The target is a cyclic diguanosine monophosphate-binding protein from Shewanella.

Target sequence: MKDKALVIDERRHFSRILFAASASIHQGENQWQTTILDLSLNGALVEEPVRFSHTGEPITLSFTLQGSDIELQMETELVHQRNHQLGLKCNIIDVDSISHLKRIVELNLGDASILNRELALFVEKHHSAD

Starting nanobody, numbered sequentially along the chain: QVQLVESGGGLVQAGGSLKVSCAASGRTSSILIIAWFRQAPGKEREFVSGILLGDITHYADSVKGRFTISRDNTKNTVSLQMDSLKPEDTAVYYCAAARRLRAGRLPVSNFDYWGQGTQVTVSS

In silico complex, binder last:
Amino acid sequence: MKDKALVIDERRHFSRILFAASASIHQGENQWQTTILDLSLNGALVEEPVRFSHTGEPITLSFTLQGSDIELQMETELVHQRNHQLGLKCNIIDVDSISHLKRIVELNLGDASILNRELALFVEKHHSAD
Amino acid sequence: QVQLVESGGGLVQAGGSLKVSCAASGRTSSILIIAWFRQAPGKEREFVSGILLGDITHYADSVKGRFTISRDNTKNTVSLQMDSLKPEDTAVYYCAAARRLRAGRLPVSNFDYWGQGTQVTVSS
């Protein structure tokens, strides 16, 4: 059997888009401005904001495409904080945000059809352990 | 507002087939997933099958290979074809809809809209 440990890594299951975008994160009543460093259906890597303080509560990531009022939102959890960066794992996403992500994937990769398989993986990852 | 109405339940012999349907009306463009849950007497409601945008389908392990979910967008209906039915499949089958996905599983709490349910009874 080939070494599949490297294949099972979560980053290999979800396509990443490398782009800088201004974003905000909310945790409870607190809000910070940040920059997205990469984005996928599974979450995002963002710069750690000035005065960021994690409470353990969910973090909502929001950003708007430049020149529009179209907004992408993810409810996330912090999974790592190092090198002045926050790794945010997406736990909840709505239909509007998926439509925007699909558009972003098409513009950056030329084809959004891989997102269909990733949506299946997103839903099935813990469900299939049942 | 979204309204869901199930139909097609009934009594069937073990090994037989039955099709249940869910008609959706209202603001259905806000729906990301339509799913079937079932609840047997004395048990918790459990996920059976779901269909997302792009006709991506999911099945609980207990029904894979026997049940098929499909969508007819011209009629705003989602159907569950149930083949090789077993007495263990006896339950009230509920249609549910959600505007969001939760990573890693589809709990009952993920779903915003529910139908009234339709009874499926599989006799031995």

The structures and binding effects described here may be plausible, but all are computed and none is measured.

The first mutant carries R100E in the nanobody's CDR3, and predicted affinity falls. In the starting design, which serves as the template, R100 lies against target I92 and D94. With glutamate there, the model finds no reliable binding arrangement. Repulsion between the new carboxylate and D94 is a likely cause.

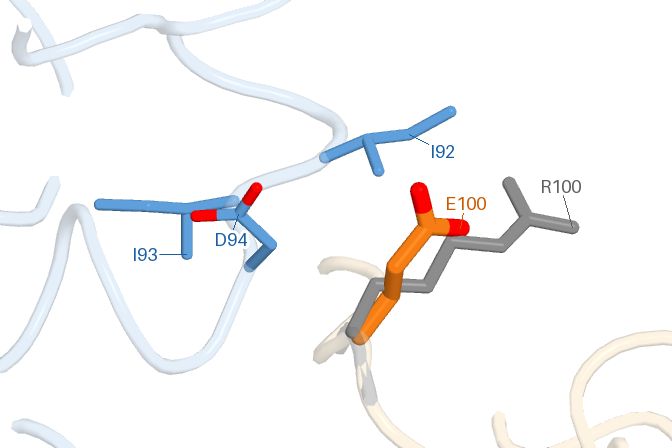
R100E beside target I92 and D94, with the old side chain gray, the new one orange and target residues blue. Each close-up shows one of several predicted models, with close polar atoms joined by dashes; some don't hold up in repeat predictions, and the text doesn't count them.

Combining R100Y and L101R in CDR3 is computed to be strongly unfavorable. Binder L101 originally forms a backbone hydrogen bond with target I93 and rests against F122 and V123, but the mutant cannot be placed with confidence. Burying a charge among those hydrophobic residues is probably costly, although the change at 100 may also contribute.

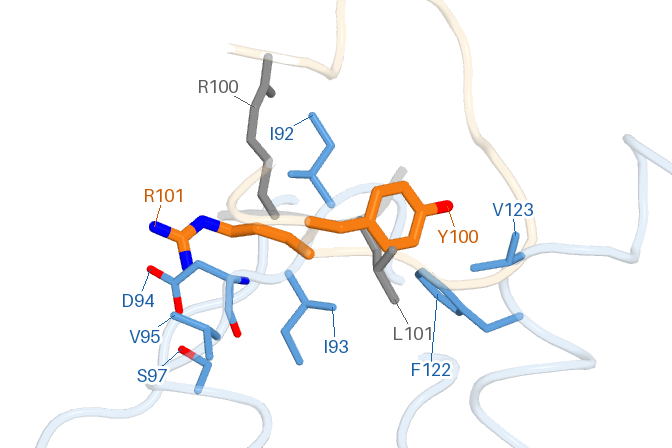
R100Y and L101R laid onto the earlier design's pose, near target I92, D94, F122 and V123.

With R105K, also in CDR3, predicted affinity is essentially unchanged. The arginine's backbone hydrogen bond to target V123 gives way to a lysine contact with target H126. The charge is preserved, and the exchanged contacts may roughly balance. The template keeps R105.

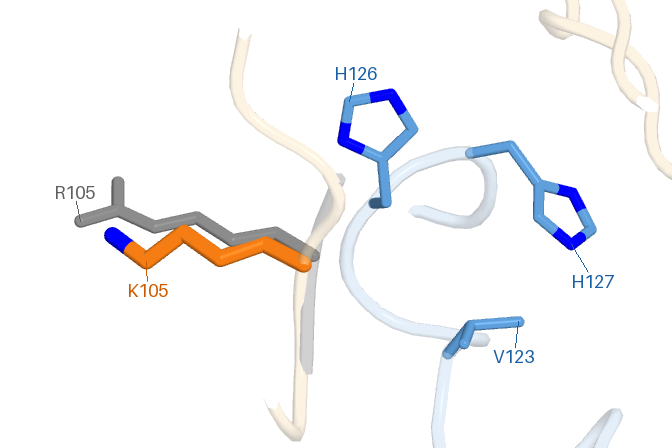
R105K with target V123, H126 and H127.

The CDR3 substitution L101I makes predicted affinity rise sharply. Isoleucine retains the backbone bond to target I93 and the contacts with F122 and V123, and now also nestles against I93. Nearby, binder R99 gains a contact with target V95 and a salt bridge to D96. Branching closer to the backbone may fit this hydrophobic patch better and steady the extended loop. This mutant becomes the template.

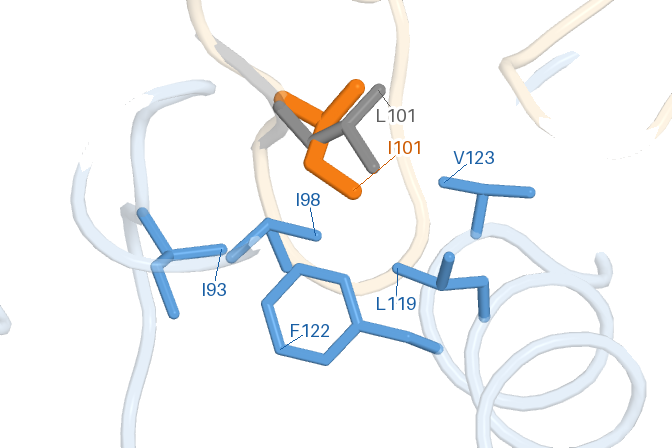
L101I among target I93, I98, L119, F122 and V123.

In CDR2, H58R leaves the nanobody much less likely to bind, by the model. Histidine sits against target A120 and V123 on a helix. Arginine contacts V123 and E124 and hydrogen-bonds to the V123 backbone, but gives up A120. A compact ring may suit this surface better than a long, flexible chain.

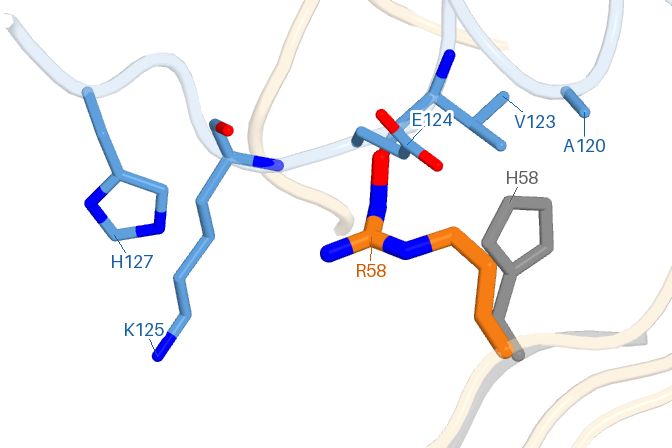
H58R beside target A120, V123 and E124.

Predicted affinity falls with G104R in CDR3. The backbone hydrogen bond to target F122 survives, and the new side chain reaches target H126, but its positive charge comes close to target K89. That repulsion, perhaps along with the loss of glycine's backbone freedom, appears to outweigh the added contact.

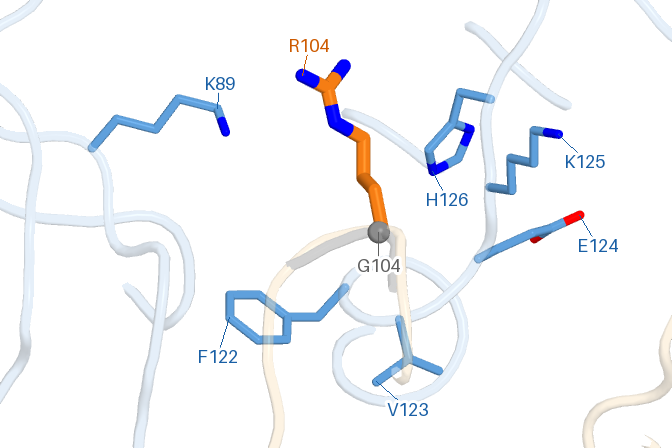
G104R near target K89, F122 and H126.

The CDR2 substitution L53I is computed to be about neutral. Leucine only grazes target V95 and N116, whereas isoleucine settles against L119. Meanwhile binder H58 loses its contact with target A120, so gain and loss may cancel. The template stays as it is.

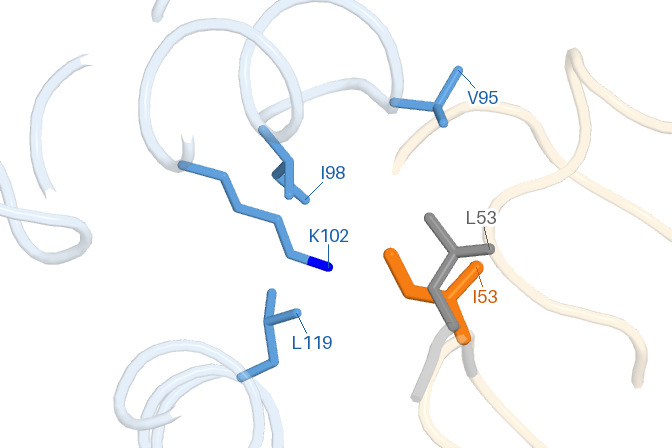
L53I with target V95, I98, K102 and L119.

The next mutant pairs H58Y in CDR2 with P107V in CDR3, and predicted affinity falls steeply. Tyrosine keeps the contacts with target A120 and V123 and adds a hydrogen bond to the L119 backbone. Neither residue at 107 engages the target consistently. Binder L106 gains a contact with target V123, while R99 loses one with V95. Removing proline could loosen CDR3, but the two effects cannot be separated.

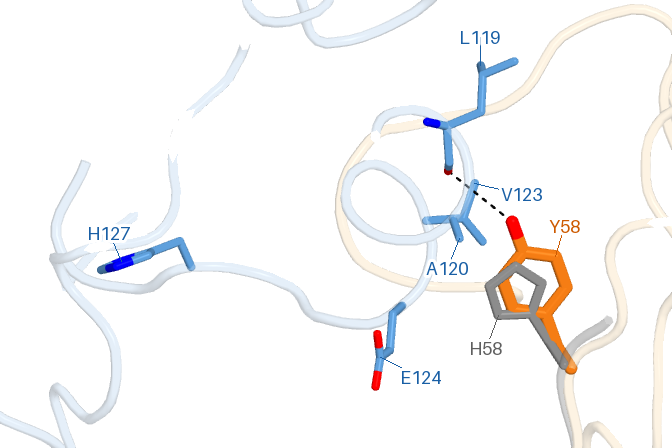
H58Y beside target L119, A120 and V123.

Together, R100I and R105Y in CDR3 are computed to be highly unfavorable. Isoleucine meets target I92 and D94 as arginine did, and either residue at 105 merely brushes target V123. Elsewhere, binder H58 and R99 lose their packing against target A120 and V95, respectively. Removing a positive charge beside D94 may matter, though neither substitution is tested alone.

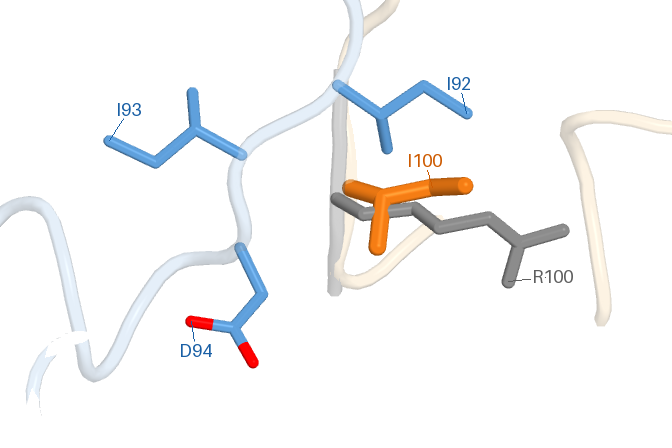
R100I with target I92, I93 and D94.

A mutant with S30T in CDR1 and L52V in CDR2 is far less likely to bind, according to the model. Residue 30 stays at the fringe of target V95. The shorter valine loses the contact that L52 makes with target V123, although binder L106 now reaches that residue. A gap at 52 is one possible explanation, and poor tolerance of threonine at 30 is another.

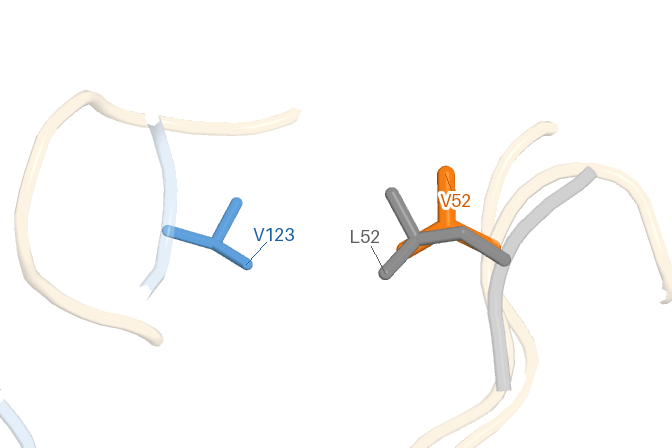
L52V and target V123.

On its own, S30V in CDR1 causes a large fall in predicted affinity. Valine, like serine, hardly reaches target V95. Binder L32 gains a contact with target D94, and R99 loses one with V95. These small shifts do not readily explain so large an effect; serine may help the loop hold its shape.

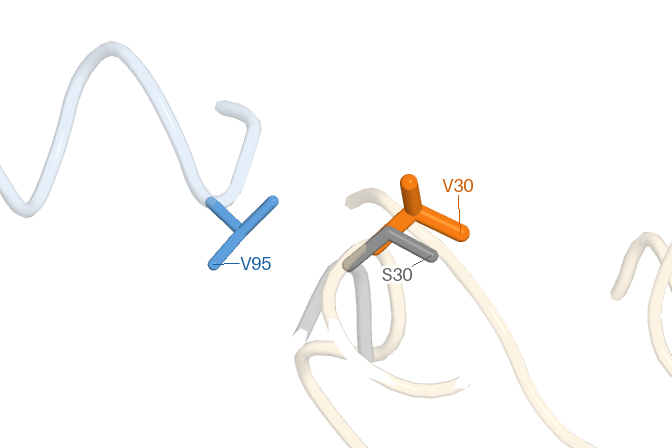
S30V and target V95.

Introducing I56M in CDR2 with I101T in CDR3 is computed to be very unfavorable. In the template, I56 covers target N116 and A120, and I101 fits against I93, F122 and V123. The mutant yields no dependable model of the complex. A smaller, polar threonine plausibly suits the hydrophobic patch poorly, but methionine may share the blame.

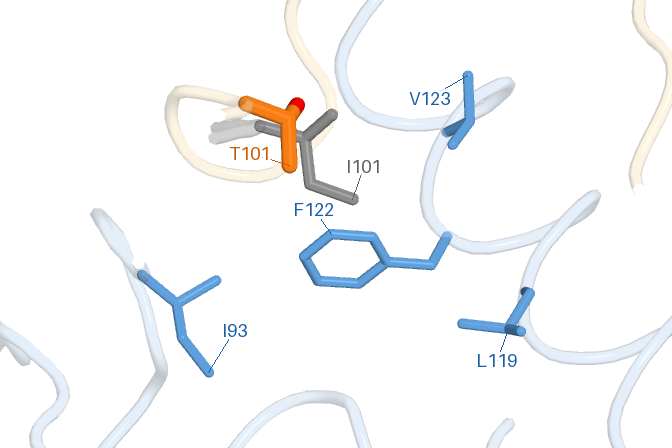
I101T among target I93, L119, F122 and V123.

Predicted affinity holds steady with Y59Q in CDR2. Neither side chain makes lasting contact with the target, which probably explains the tolerance. New contacts from binder R99 to target D94 and from L106 to V123 bring no clear benefit, and the substitution is not kept.

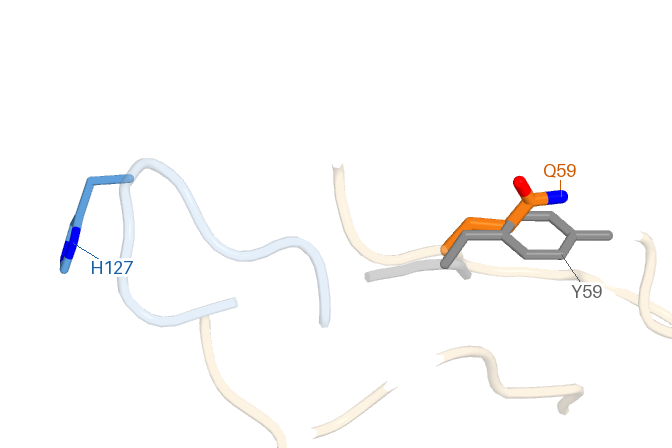
Y59Q and target H127.

With I101M in CDR3, the model makes binding much less likely. Methionine preserves the backbone bond to target I93 and the contacts with I93 and F122, but trades V123 for L119. Binder R99 also loses the contact with target V95 and the salt bridge to D96 that came with isoleucine. Since leucine and methionine both fare much worse than isoleucine, shape appears to matter here beyond hydrophobicity.

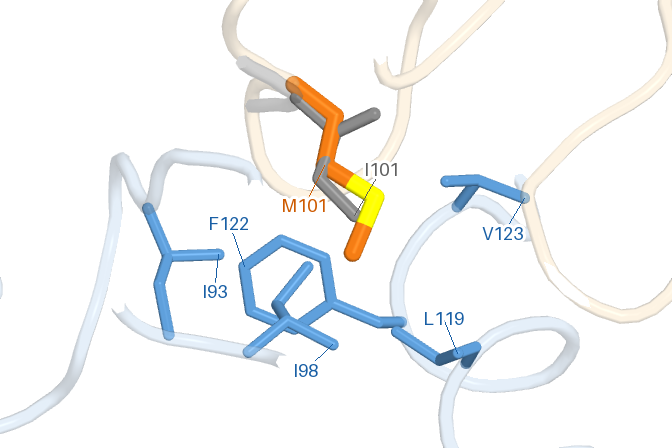
I101M among target I93, L119, F122 and V123.

The CDR3 substitution L106W sends predicted affinity sharply down. Leucine has no persistent target contact in this template, while tryptophan reaches target V123, and binder I101 gains a contact with target I98. However, binder H58 loses target A120, and R99 loses both its packing with V95 and its salt bridge to D96. The bulky ring may win its contact by displacing more useful ones.

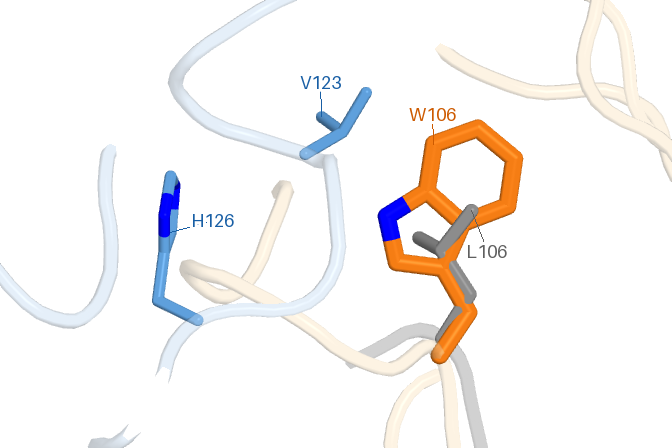
L106W near target V123 and H126.

Pairing L53I in CDR2 with L106I in CDR3 is computed to be favorable. I53 again replaces glancing contacts with a firmer one to target L119, and this time binder H58 keeps target A120. Binder L32 also gains a contact with target D94, while residue 106 still has no regular partner. Because L53I alone is neutral, the gain seems to require L106I, either by itself or in combination, perhaps through an effect on loop shape. Both substitutions enter the template.

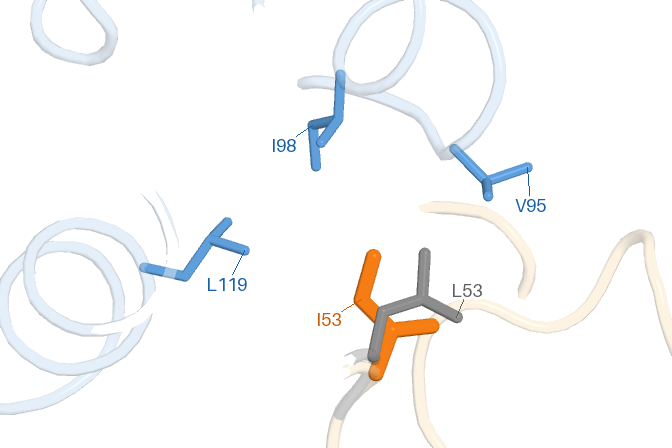
L53I with target V95, I98 and L119.

This last template is the best design overall. It carries L53I, L101I and L106I, its interface is modelled with confidence, and its predicted affinity is far above that of the starting nanobody.

Final sequence: QVQLVESGGGLVQAGGSLKVSCAASGRTSSILIIAWFRQAPGKEREFVSGILIGDITHYADSVKGRFTISRDNTKNTVSLQMDSLKPEDTAVYYCAAARRIRAGRIPVSNFDYWGQGTQVTVSS

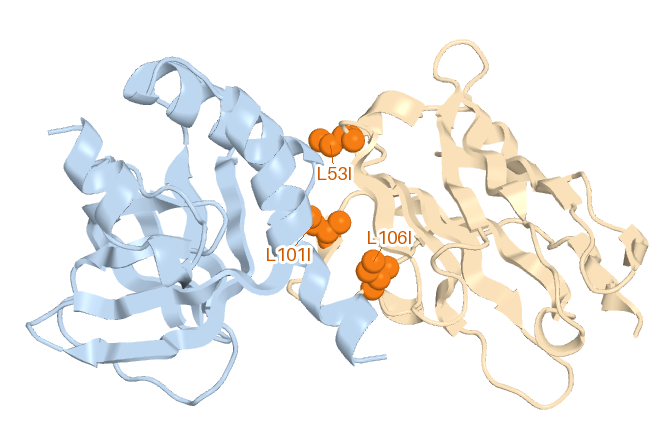
The final complex, with the target pale blue, the binder pale orange and side chains that differ from the start as orange spheres.

Against this target, the predictions favor a CDR3 anchored through its backbone, with binder R99, I101, A103 and G104 hydrogen-bonding to target V95, I93, N91 and F122, respectively. The clearest side-chain preference is for isoleucine at 101, against target I93, F122 and V123. Arginines at 99 and 100 suit the acidic patch formed by target D94 and D96. Around this core, binder L32 covers target V95 and I98, while the aliphatic L52, I53 and I56 and the compact H58 line the target's helical surface from N116 to E124. Isoleucine at 106 is favored alongside I53, and serine is preferred at 30.

The predictions argue against a negative charge beside target D94, a positive charge near target K89, long flexible side chains at binder positions 58 and 101, and a bulky ring at 106. Polar residues at 101 also look unpromising, though they appear only in double mutants. An added contact is no guarantee of higher predicted affinity, especially when it disturbs those already made by binder H58 and R99.